Target, the DUF2442 domain-containing protein from Caldilineaceae: MLLHVTSVEVLDDFRLYVHFNNGEAGIADLMPELYGEVFEPLRNPDLFRKVYLTSRTIEWPNGADFAPEYLLSLVQNQEQVKA
Starting antibody Fv, with heavy chain (HC, labelled VH) and light chain (LC, labelled VL) each numbered sequentially from 1: VH: EVQLVQSGPELKKPGASVKVSCKASGYTFTNHYINWVRQAPGQGLEWMGWIKTYNGKPTYADDFKGRFVFSLDTSVSTAYLQISSLKAEDTAVYYCERELKDDNWGQGTLVTVSS VL: DIQVTQSPSSLSASVGDRVTITCITSTDILYSANWYQQKPGKVPKLLISGGNRLQPGVPSRFSGSGSGTDFTLTISSLQPEDVATYYCLQAFSKSRTFGQGTKVEIK

Predicted complex (target, then binder):
């Protein structure tokens, strides 16, 4: 079964709550990712909130996205760190 | 240590095709986007588009929808730009660029199209 | 595509002068402008992302400002090594757009 994101909810502080088709869900903290040519514009909350689902993952209007497997790793690492 | 090494200069006649390569090293190739940027002699930069390396999906700027094709070979960490039906106005330096935390540019590939 | 217009197309200034370059976009791009420097014979280099974020290793005399449709790159005290062409790029949409460039020279 090919991994994909099934839902996304925007939280405060550049965090997302995401669900995957494998039953995993959790918080992705994206603040460490928002730098450089593609992701720096997303430090503007008005643009960050415009995230949407695609067929496999999430994307922003400027074309920034994450591989679904990478996004899942952020969720899983966040869960371990919170312990 | 991040390097983008492009193929050498090309001299072509109108109507021919060319394939420019951009070999990446020093990072995980499938975690990044590759941009292609054109600069005609004495002119400014033109963004041609990008290709996302994890899924191979290209996006082209309006002026580059048609004769320009981006592709990948992830087994050798290489991006390609193919230009078909070459015209004299395609004469330019073509750069590949990695777009993520910091920018890294290939050295450029001069493509010259003349009869 | 979003249109991006730089002004001036070229300028000549003395060492120590304050230099400003402007970038106007055809639509509101929030803060989504990047600035690049290309010295003669060299590949381009990112200076500023997201309108105002100075990249590591870029001298502090460079700054970016603006939002919406009007953006400015400022060099507070021009140095000989700043002779280059400067480009803005809108990063708001999937299809990026460079401005036409501003060539900066020393008098």
């Amino acid at each position: 079964m090919l991994l994909h994101v099934t839902s996304v909810e925007v939280l405060d502080d550049f965090r997302l709550y995401v669900h995957f088709n494998n039953g995993e869900a959790g918080i992705a903290d994206l603040m460490p990712e928002l730098y450089g040519e593609v992701f720096e514009p997303l430090r503007n909350p008005d643009l960050f909130r415009k995230v949407y689902l695609t067929s496999r993952t999430i994307e922003w209007p400027n074309g920034a996205d994450f591989a679904p497997e990478y996004l899942l790793s952020l969720v899983q690492n966040q869960e371990q760190v919170k312990a | 240590e991040v390097q983008l090494v492009q193929s050498g200069p090309e001299l072509k006649k109108p109507g021919a095709s060319v394939k420019v390569s951009c070999k990446a090293s020093g990072y995980t190739f499938t975690n990044h986007y590759i941009n292609w940027v054109r600069q005609a002699p004495g002119q400014g930069l033109e963004w041609m588009g990008w290709i996302k390396t994890y899924n191979g999906k290209p996006t082209y700027a309006d002026d580059f929808k048609g004769r320009f094709v981006f592709s990948l070979d992830t087994s050798v960490s290489t991006a390609y730009l193919q230009i078909s039906s070459l015209k004299a106005e395609d004469t330019a330096v073509y750069y590949c660029e990695r777009e993520l935390k910091d920018d890294n540019w290939g050295q450029g590939t001069l493509v010259t199209v003349s009869s | 595509d979003i249109q991006v217009t730089q002004s001036p197309s070229s300028l000549s200034a003395s060492v120590g002068d304050r230099v400003t370059i402007t970038c106007i976009t055809s639509t509101d791009i929030l803060y989504s402008a990047n600035w690049y420097q290309q010295k003669p014979g060299k590949v381009p280099k990112l200076l500023i992302s997201g309108g105002n974020r100075l990249q590591p290793g870029v001298p502090s005399r460079f700054s970016g400002s603006g939002s919406g449709t009007d953006f400015t790159l400022t060099i507070s005290s021009l140095q000989p090594e700043d002779v280059a062409t400067y480009y803005c790029l809108q990063a708001f949409s999937k299809s990026r757009t460079f401005g036409q460039g501003t060539k900066v020279e020393i008098k």
Structures and binding changes alike are computed predictions here, and no measurement has confirmed either.

Q: The first round makes two mutations in the starting design, HC L100M in CDR-H3 and LC K94Y in CDR-L3. HC L100 lies against the target's F39. LC K94 forms a salt bridge with the target's E59, shares a backbone-to-backbone hydrogen bond with P61 and rests against G63. What happens to predicted binding?

A: Predicted binding is improved, and the double mutant becomes the parent sequence. HC M100 makes only slight contact with the target's G36 and E37, while LC Y94 hydrogen-bonds to E59 and lies against E59 and G63. Tyrosine may suit this spot because it offers both a polar group and an aromatic surface, but the two mutations arrive together, so neither can claim the gain.

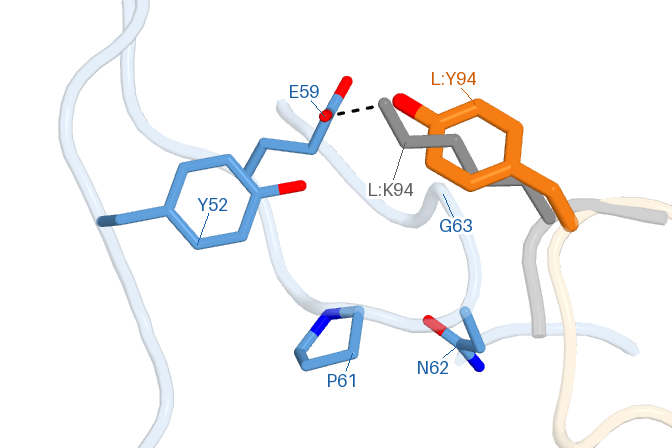
Close-up of LC K94Y, with the old side chain in gray, the new one in orange and the target's Y52, E59, P61, N62 and G63 in blue. Dashes in these pictures mark polar contacts in a single prediction; the discussion ignores those that don't recur across predictions.

Q: Next come LC Y31D in CDR-L1 and LC S49D in the framework. LC Y31 only grazes the target's N44. LC S49 sits against G36 and E40 and hydrogen-bonds to E40. How does the pair compare with the parent sequence?

A: It is inferior by the score, and the parent stays. LC D31 still just grazes N44, and LC D49 remains against E40 but now brings a negative charge close to that residue's own. On the heavy chain, N31 loses its contact with the target's Y70, and Y33 loses its packing against A64 and D65. Repulsion between D49 and E40 is a plausible contributor, though the pair is not separated.

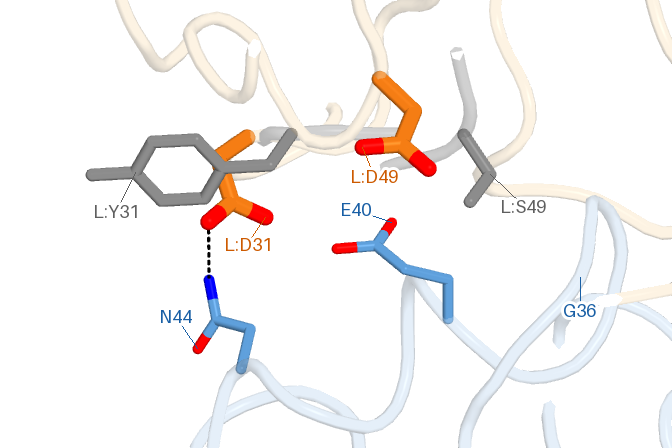
Close-up of LC S49D and LC Y31D with the target's G36, E40 and N44.

Q: LC G51A adds a single methyl group in CDR-L2, at a residue with no steady contact with the target. Does the score move?

A: Predicted binding is essentially unchanged, so the parent sequence is kept. LC A51 has no steady target contact either. Elsewhere, HC M100 gains packing against the target's F39, while HC E99 loses a hydrogen bond to the backbone of V38. A small change away from the target may simply matter little.

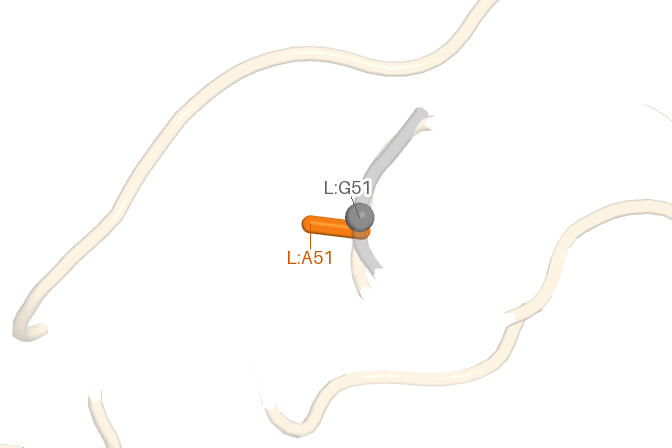
Close-up of LC G51A, where no target residue is close enough to be drawn.

Q: This round combines HC Y33G in CDR-H1 with LC S32A in CDR-L1. HC Y33 packs against the target's V38, A64 and D65, and hydrogen-bonds to both the side chain and the backbone of D65. LC S32 rests against P41. What is the computed effect?

A: Computed binding goes down by a large margin, and the parent stays. The model no longer settles on a dependable placement for the antibody, so no new contacts can be read for either residue. Glycine has no side chain to replace what tyrosine does, which may explain much of the loss, but this round alone cannot separate it from S32A.

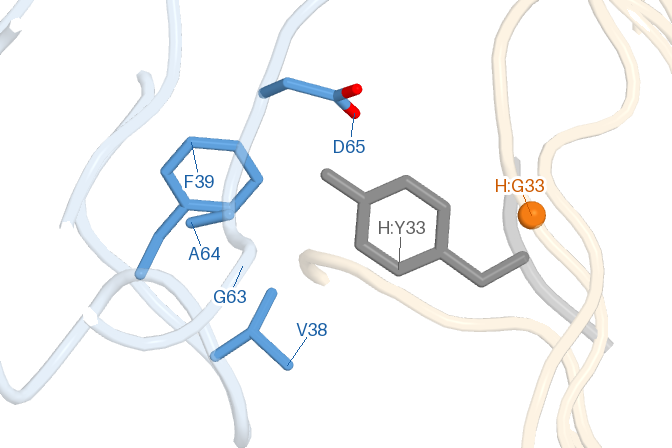
Close-up of HC Y33G, made here alongside LC S32A, with the target's V38, F39, G63, A64 and D65.

Q: HC Y33F keeps the aromatic ring and removes the hydroxyl. The tyrosine it replaces packs against the target's V38, A64 and D65 and hydrogen-bonds to D65, side chain and backbone. Is the ring enough?

A: Not by this prediction: the mutant scores below the parent sequence, which is retained. HC F33 still packs against V38, A64 and D65, and reaches G63 too, but its hydrogen bonds to D65 are gone. HC E99 also loses its hydrogen bond to the backbone of V38. The likely reason is polarity, since phenylalanine fills the space yet cannot hydrogen-bond through its side chain.

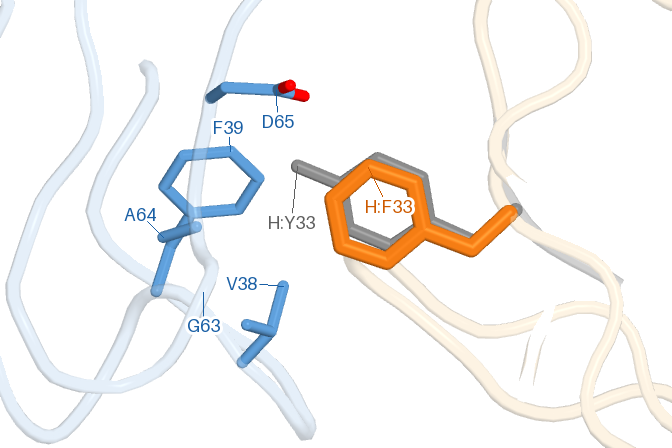
Close-up of HC Y33F with the target's V38, F39, G63, A64 and D65.

Q: HC Y33G now stands alone, with LC S32 left in place. The tyrosine's packing against the target's V38, A64 and D65 and its hydrogen bonds to D65 are again at stake. How does the single mutant fare?

A: It is predicted to weaken binding greatly, and the parent remains. Once more the model gives no reliable placement from which to read contacts. The mutation is therefore enough by itself to cause a large predicted loss, probably because the whole side chain disappears.

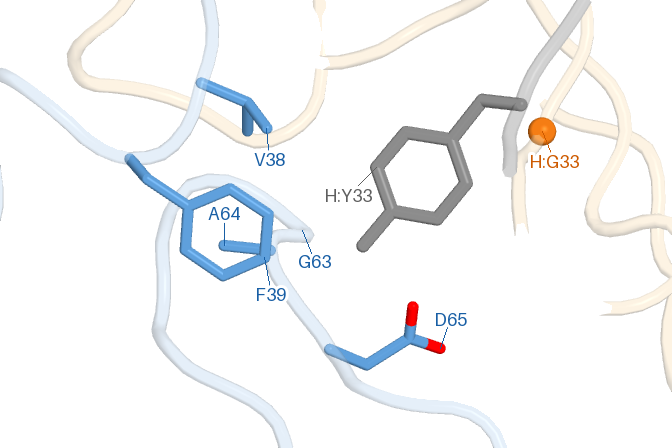
Close-up of HC Y33G as a single mutation, with the target's V38, F39, G63, A64 and D65.

Q: HC Y33H puts a smaller, polar aromatic ring at the same CDR-H1 position, replacing the tyrosine that contacts the target's V38, A64 and D65. Where does the score go?

A: It goes up: H33 is predicted to strengthen binding, and it joins the parent sequence. HC H33 hydrogen-bonds to D65 and lies against it, but gives up V38, A64 and the bond to D65's backbone. Nearby, HC Y54 gains packing on T57 and LC N34 on E37, while HC W50 loses V38, HC E99 loses its hydrogen bond to V38's backbone and LC Y36 loses packing on E37. Histidine's polar ring may suit acidic D65, though this mixed set of contacts does not fully explain the gain.

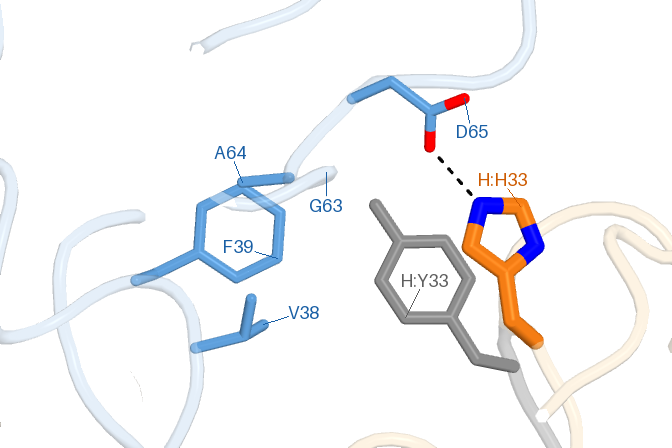
Close-up of HC Y33H with the target's V38, F39, G63, A64 and D65.

Q: Two mutations follow, HC E97A in CDR-H3 and LC L30G in CDR-L1. HC E97 sits near the target's E37, like charge beside like charge, and LC L30 only brushes N44. Does removing these side chains help?

A: The pair is far inferior by the score, and the parent stays. No trustworthy placement emerges, so neither new residue has contacts to report. Relieving a charge clash might be expected to help, so the earlier contacts do not explain this result, nor does the round show which mutation is responsible.

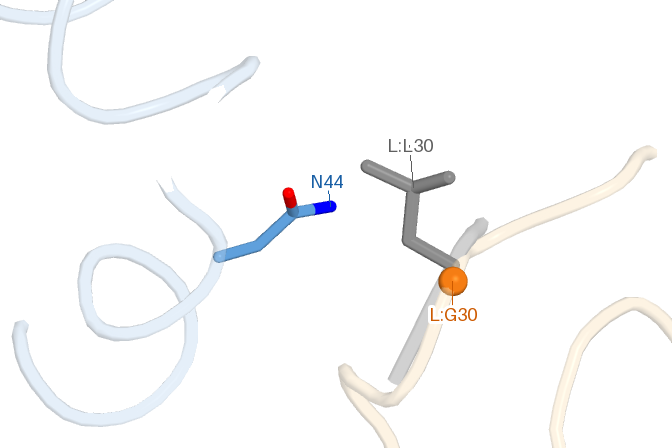
Close-up of LC L30G with the target's N44.

Q: HC K101I exchanges a charged CDR-H3 side chain for a greasy one. HC K101 forms a salt bridge with the target's E33 and packs against Y35. What does the prediction say?

A: Predicted binding is sharply reduced, and the parent sequence is kept. The model finds no dependable placement for the mutant. The mutation stands alone, and the likeliest reason is charge: isoleucine cannot form a salt bridge with E33.

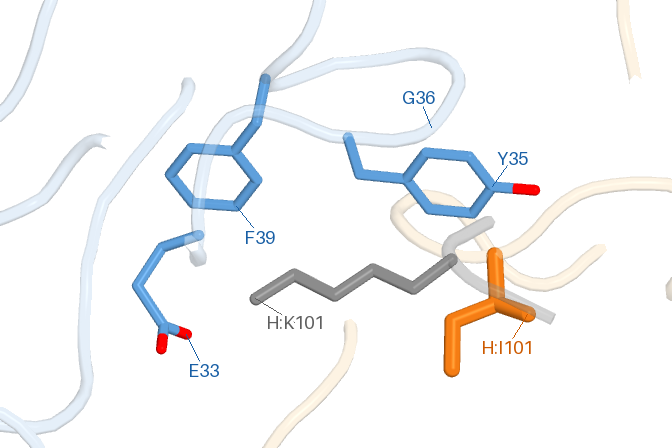
Close-up of HC K101I with the target's E33, Y35, G36 and F39.

Q: HC N55S trades one small polar residue for another in CDR-H2, at a position with no steady contact with the target. Does anything change?

A: The mutant scores above the parent and takes its place. HC S55 makes no steady contact either, but CDR-H3 sits differently: HC E99 packs against the target's E37, and HC M100 gains packing on V38 and a backbone-to-backbone hydrogen bond with it. Any benefit is presumably indirect, and the contacts do not show how it arises.

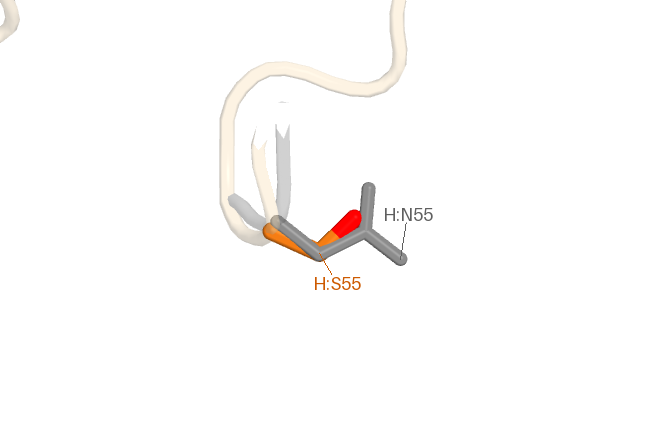
Close-up of HC N55S, where no target residue is close enough to be drawn.

Q: HC E97N in CDR-H3 comes together with LC S32Y in CDR-L1. HC E97 lies close to the like-charged E37 of the target, and LC S32 rests against P41. How does the pair score?

A: It scores far below the parent sequence, which stays. Again there is no dependable placement and no new contact to describe. Tyrosine is much bulkier than serine and may not fit beside P41, but the loss cannot be assigned to either mutation.

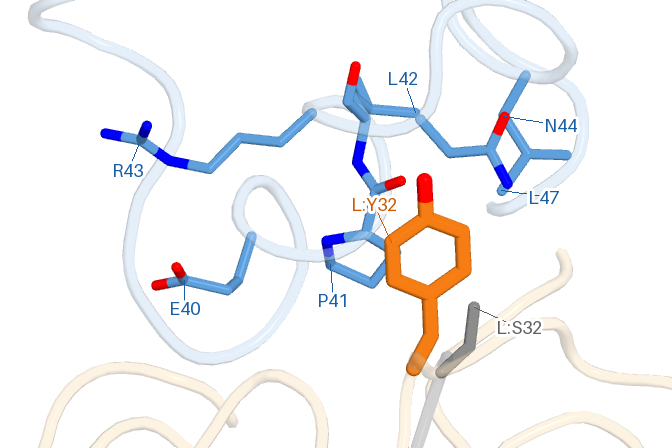
Close-up of LC S32Y, the variant laid onto the earlier design's pose, with the target's E40, P41, L42, R43, N44 and L47.

Q: HC H33Q and LC L30F are made together. HC H33 hydrogen-bonds to the target's D65, and LC L30 packs against L47. Can glutamine and phenylalanine take over?

A: Computed binding goes down, so the parent is unchanged. HC Q33 has only light contact with G63, and LC F30 only light contact with N44. HC K52 loses its salt bridge with E59, HC M100 loses its hydrogen bond and packing at V38, and HC E99 now sits close to like-charged E37. Losing the polar link to D65 probably matters, though L30F may contribute.

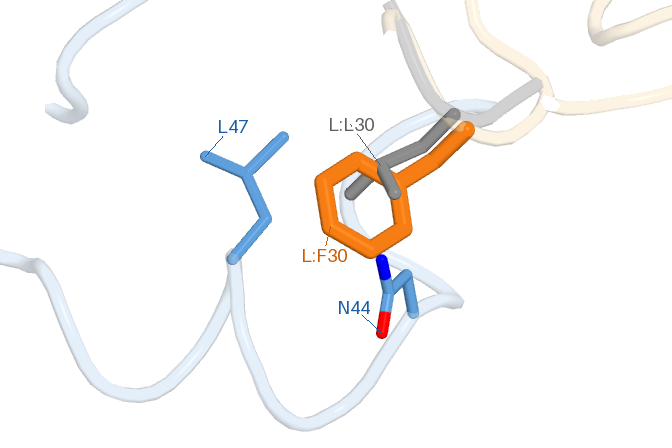
Close-up of LC L30F with the target's N44 and L47.

Q: HC M100V and LC Y94L are tested as a pair. HC M100 packs on the target's V38 and F39, and its backbone hydrogen-bonds to the backbones of E37 and V38 and to E37's side chain. LC Y94 hydrogen-bonds to E59, packs on E59 and G63, and pairs backbone to backbone with P61. What follows?

A: The pair is predicted to weaken binding, and the parent stays. HC V100 keeps F39 and the backbone pairing with E37 but loses V38, while LC L94 makes only faint contact with E59, P61, N62 and G63. HC K101 also loses its backbone bond to E37 and its packing on F39. One likely factor is that leucine's side chain cannot hydrogen-bond to E59, but the shares are not separable.

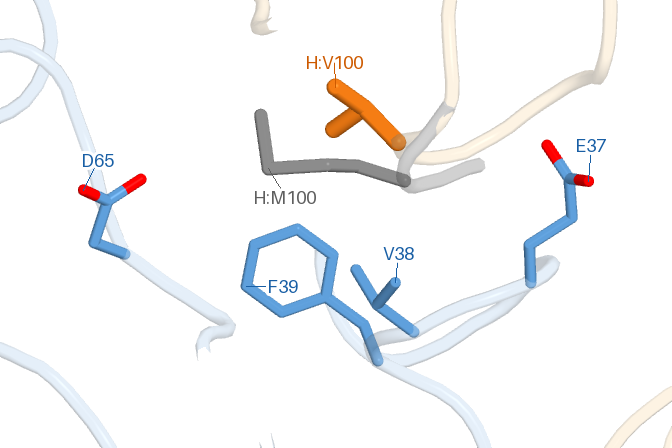
Close-up of HC M100V with the target's E37, V38, F39 and D65.

Q: This round places histidine at two heavy-chain positions, Y54H in CDR-H2 and M100H in CDR-H3. HC Y54 packs on the target's T57, D65, A67 and P68 and hydrogen-bonds to D65. HC M100 packs on V38 and F39 and is held by backbone hydrogen bonds at E37 and V38. Does the double mutant hold up?

A: Predicted binding is reduced by a wide margin, and the parent remains. HC H54 keeps most of its neighbors and the bond to D65, losing T57 and adding a backbone hydrogen bond to R56. HC H100 has no steady contact, and HC K101 loses its salt bridge with E33. Since most of the damage lies in CDR-H3, M100H is the likelier culprit, perhaps because histidine is more polar than methionine, but this is not isolated.

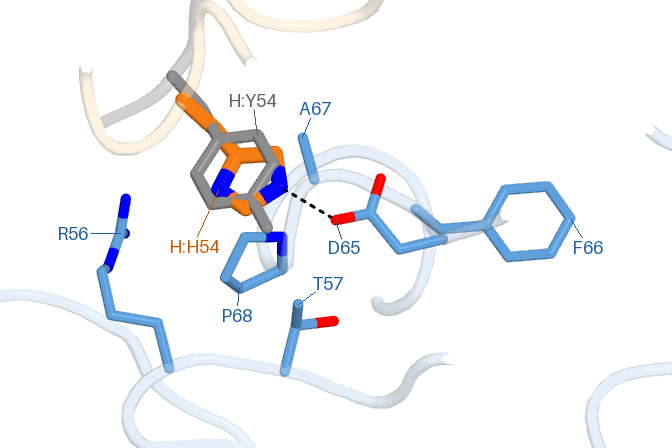
Close-up of HC Y54H with the target's R56, T57, D65, F66, A67 and P68.

Q: LC S32P is a single mutation in CDR-L1, where the serine rests against the target's P41. What does proline do?

A: It is inferior by a large margin, and the parent sequence is kept. LC P32 makes no steady contact, although LC Y31 now packs against E40 and P41. Across the interface, HC M100 loses its packing on V38 and F39 and its backbone bond to V38. The contacts do not explain how a light-chain mutation leads to those heavy-chain losses.

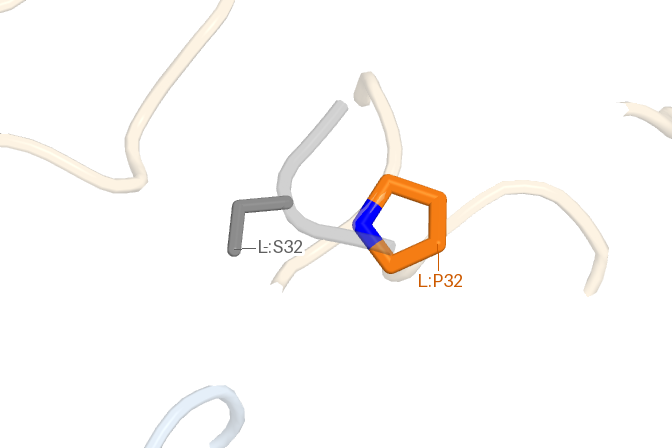
Close-up of LC S32P, with the old binder laid onto the new pose and no target residue close enough to be drawn.

Q: HC Y54L in CDR-H2 is paired with HC R98H in CDR-H3. HC Y54 packs on the target's T57, D65, A67 and P68 and hydrogen-bonds to D65, while HC R98 only skims E37. How does this pair do?

A: It scores far below the parent, which stands. HC L54 still packs on A67 and P68 but loses T57 and D65, and HC H98 skims E37 much as before. HC H33 switches its hydrogen bond from D65 to the backbone of G63, and HC M100 loses its backbone bond to E37. Leucine's lack of a polar group to meet D65 is a reasonable explanation, with R98H's share unknown.

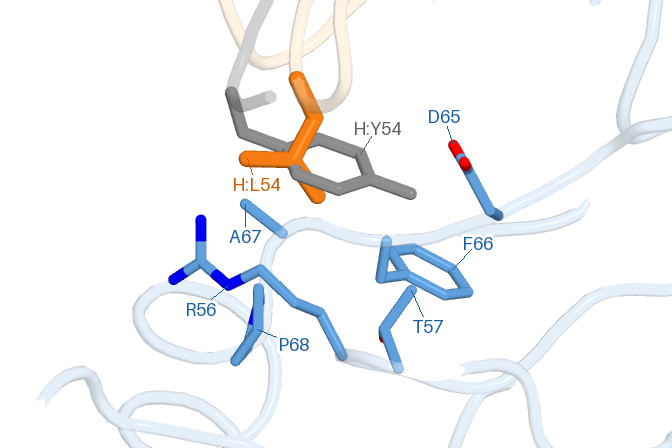
Close-up of HC Y54L with the target's R56, T57, D65, F66, A67 and P68.

The best design overall is therefore the starting antibody with HC Y33H, N55S and L100M and LC K94Y, and its predicted binding is far better than the start's: VH: EVQLVQSGPELKKPGASVKVSCKASGYTFTNHHINWVRQAPGQGLEWMGWIKTYSGKPTYADDFKGRFVFSLDTSVSTAYLQISSLKAEDTAVYYCEREMKDDNWGQGTLVTVSS VL: DIQVTQSPSSLSASVGDRVTITCITSTDILYSANWYQQKPGKVPKLLISGGNRLQPGVPSRFSGSGSGTDFTLTISSLQPEDVATYYCLQAFSYSRTFGQGTKVEIK

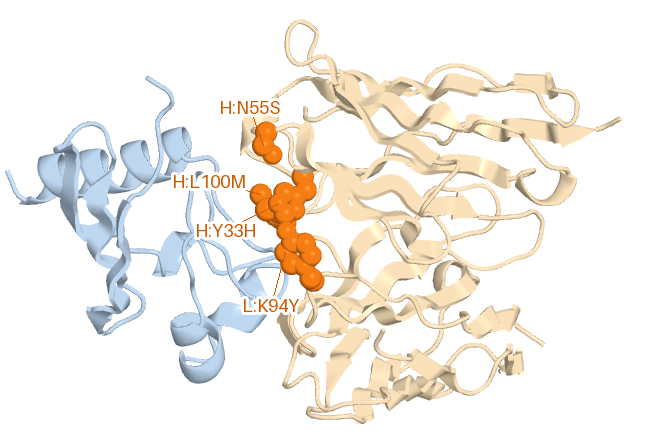
The whole final complex, with the target in pale blue, the binder in pale orange and the side chains that differ from the start shown as orange spheres.

Q: What does this target want from a binder?

A: The predictions favor polar or charged side chains matched to an acidic surface. At HC 33, facing D65, they favor an aromatic residue that can hydrogen-bond: histidine scores above tyrosine, phenylalanine falls below it, and glycine is far worse. HC K101 should keep its positive charge opposite E33, as isoleucine alone brings a large predicted loss. HC Y54, with its ring and its bond to D65, looks worth keeping, though both replacements were tested only in pairs.

At HC 100, beside V38 and F39, methionine is favored over valine or histidine, and at LC 94, near E59, tyrosine over leucine, again with doubt because those mutations came in company. LC S32 should stay: proline alone is very damaging, and alanine and tyrosine appear only in pairs that score far worse. LC L30 and HC E97 also appear best left alone, on paired evidence only, even though E97 sits near like-charged E37.

What to avoid is added negative charge near E40, the suspected problem with LC S49D, and the loss of hydrogen bonds to D65. Positions without direct contact still deserve testing, since HC N55S is predicted to help while LC G51A makes almost no difference.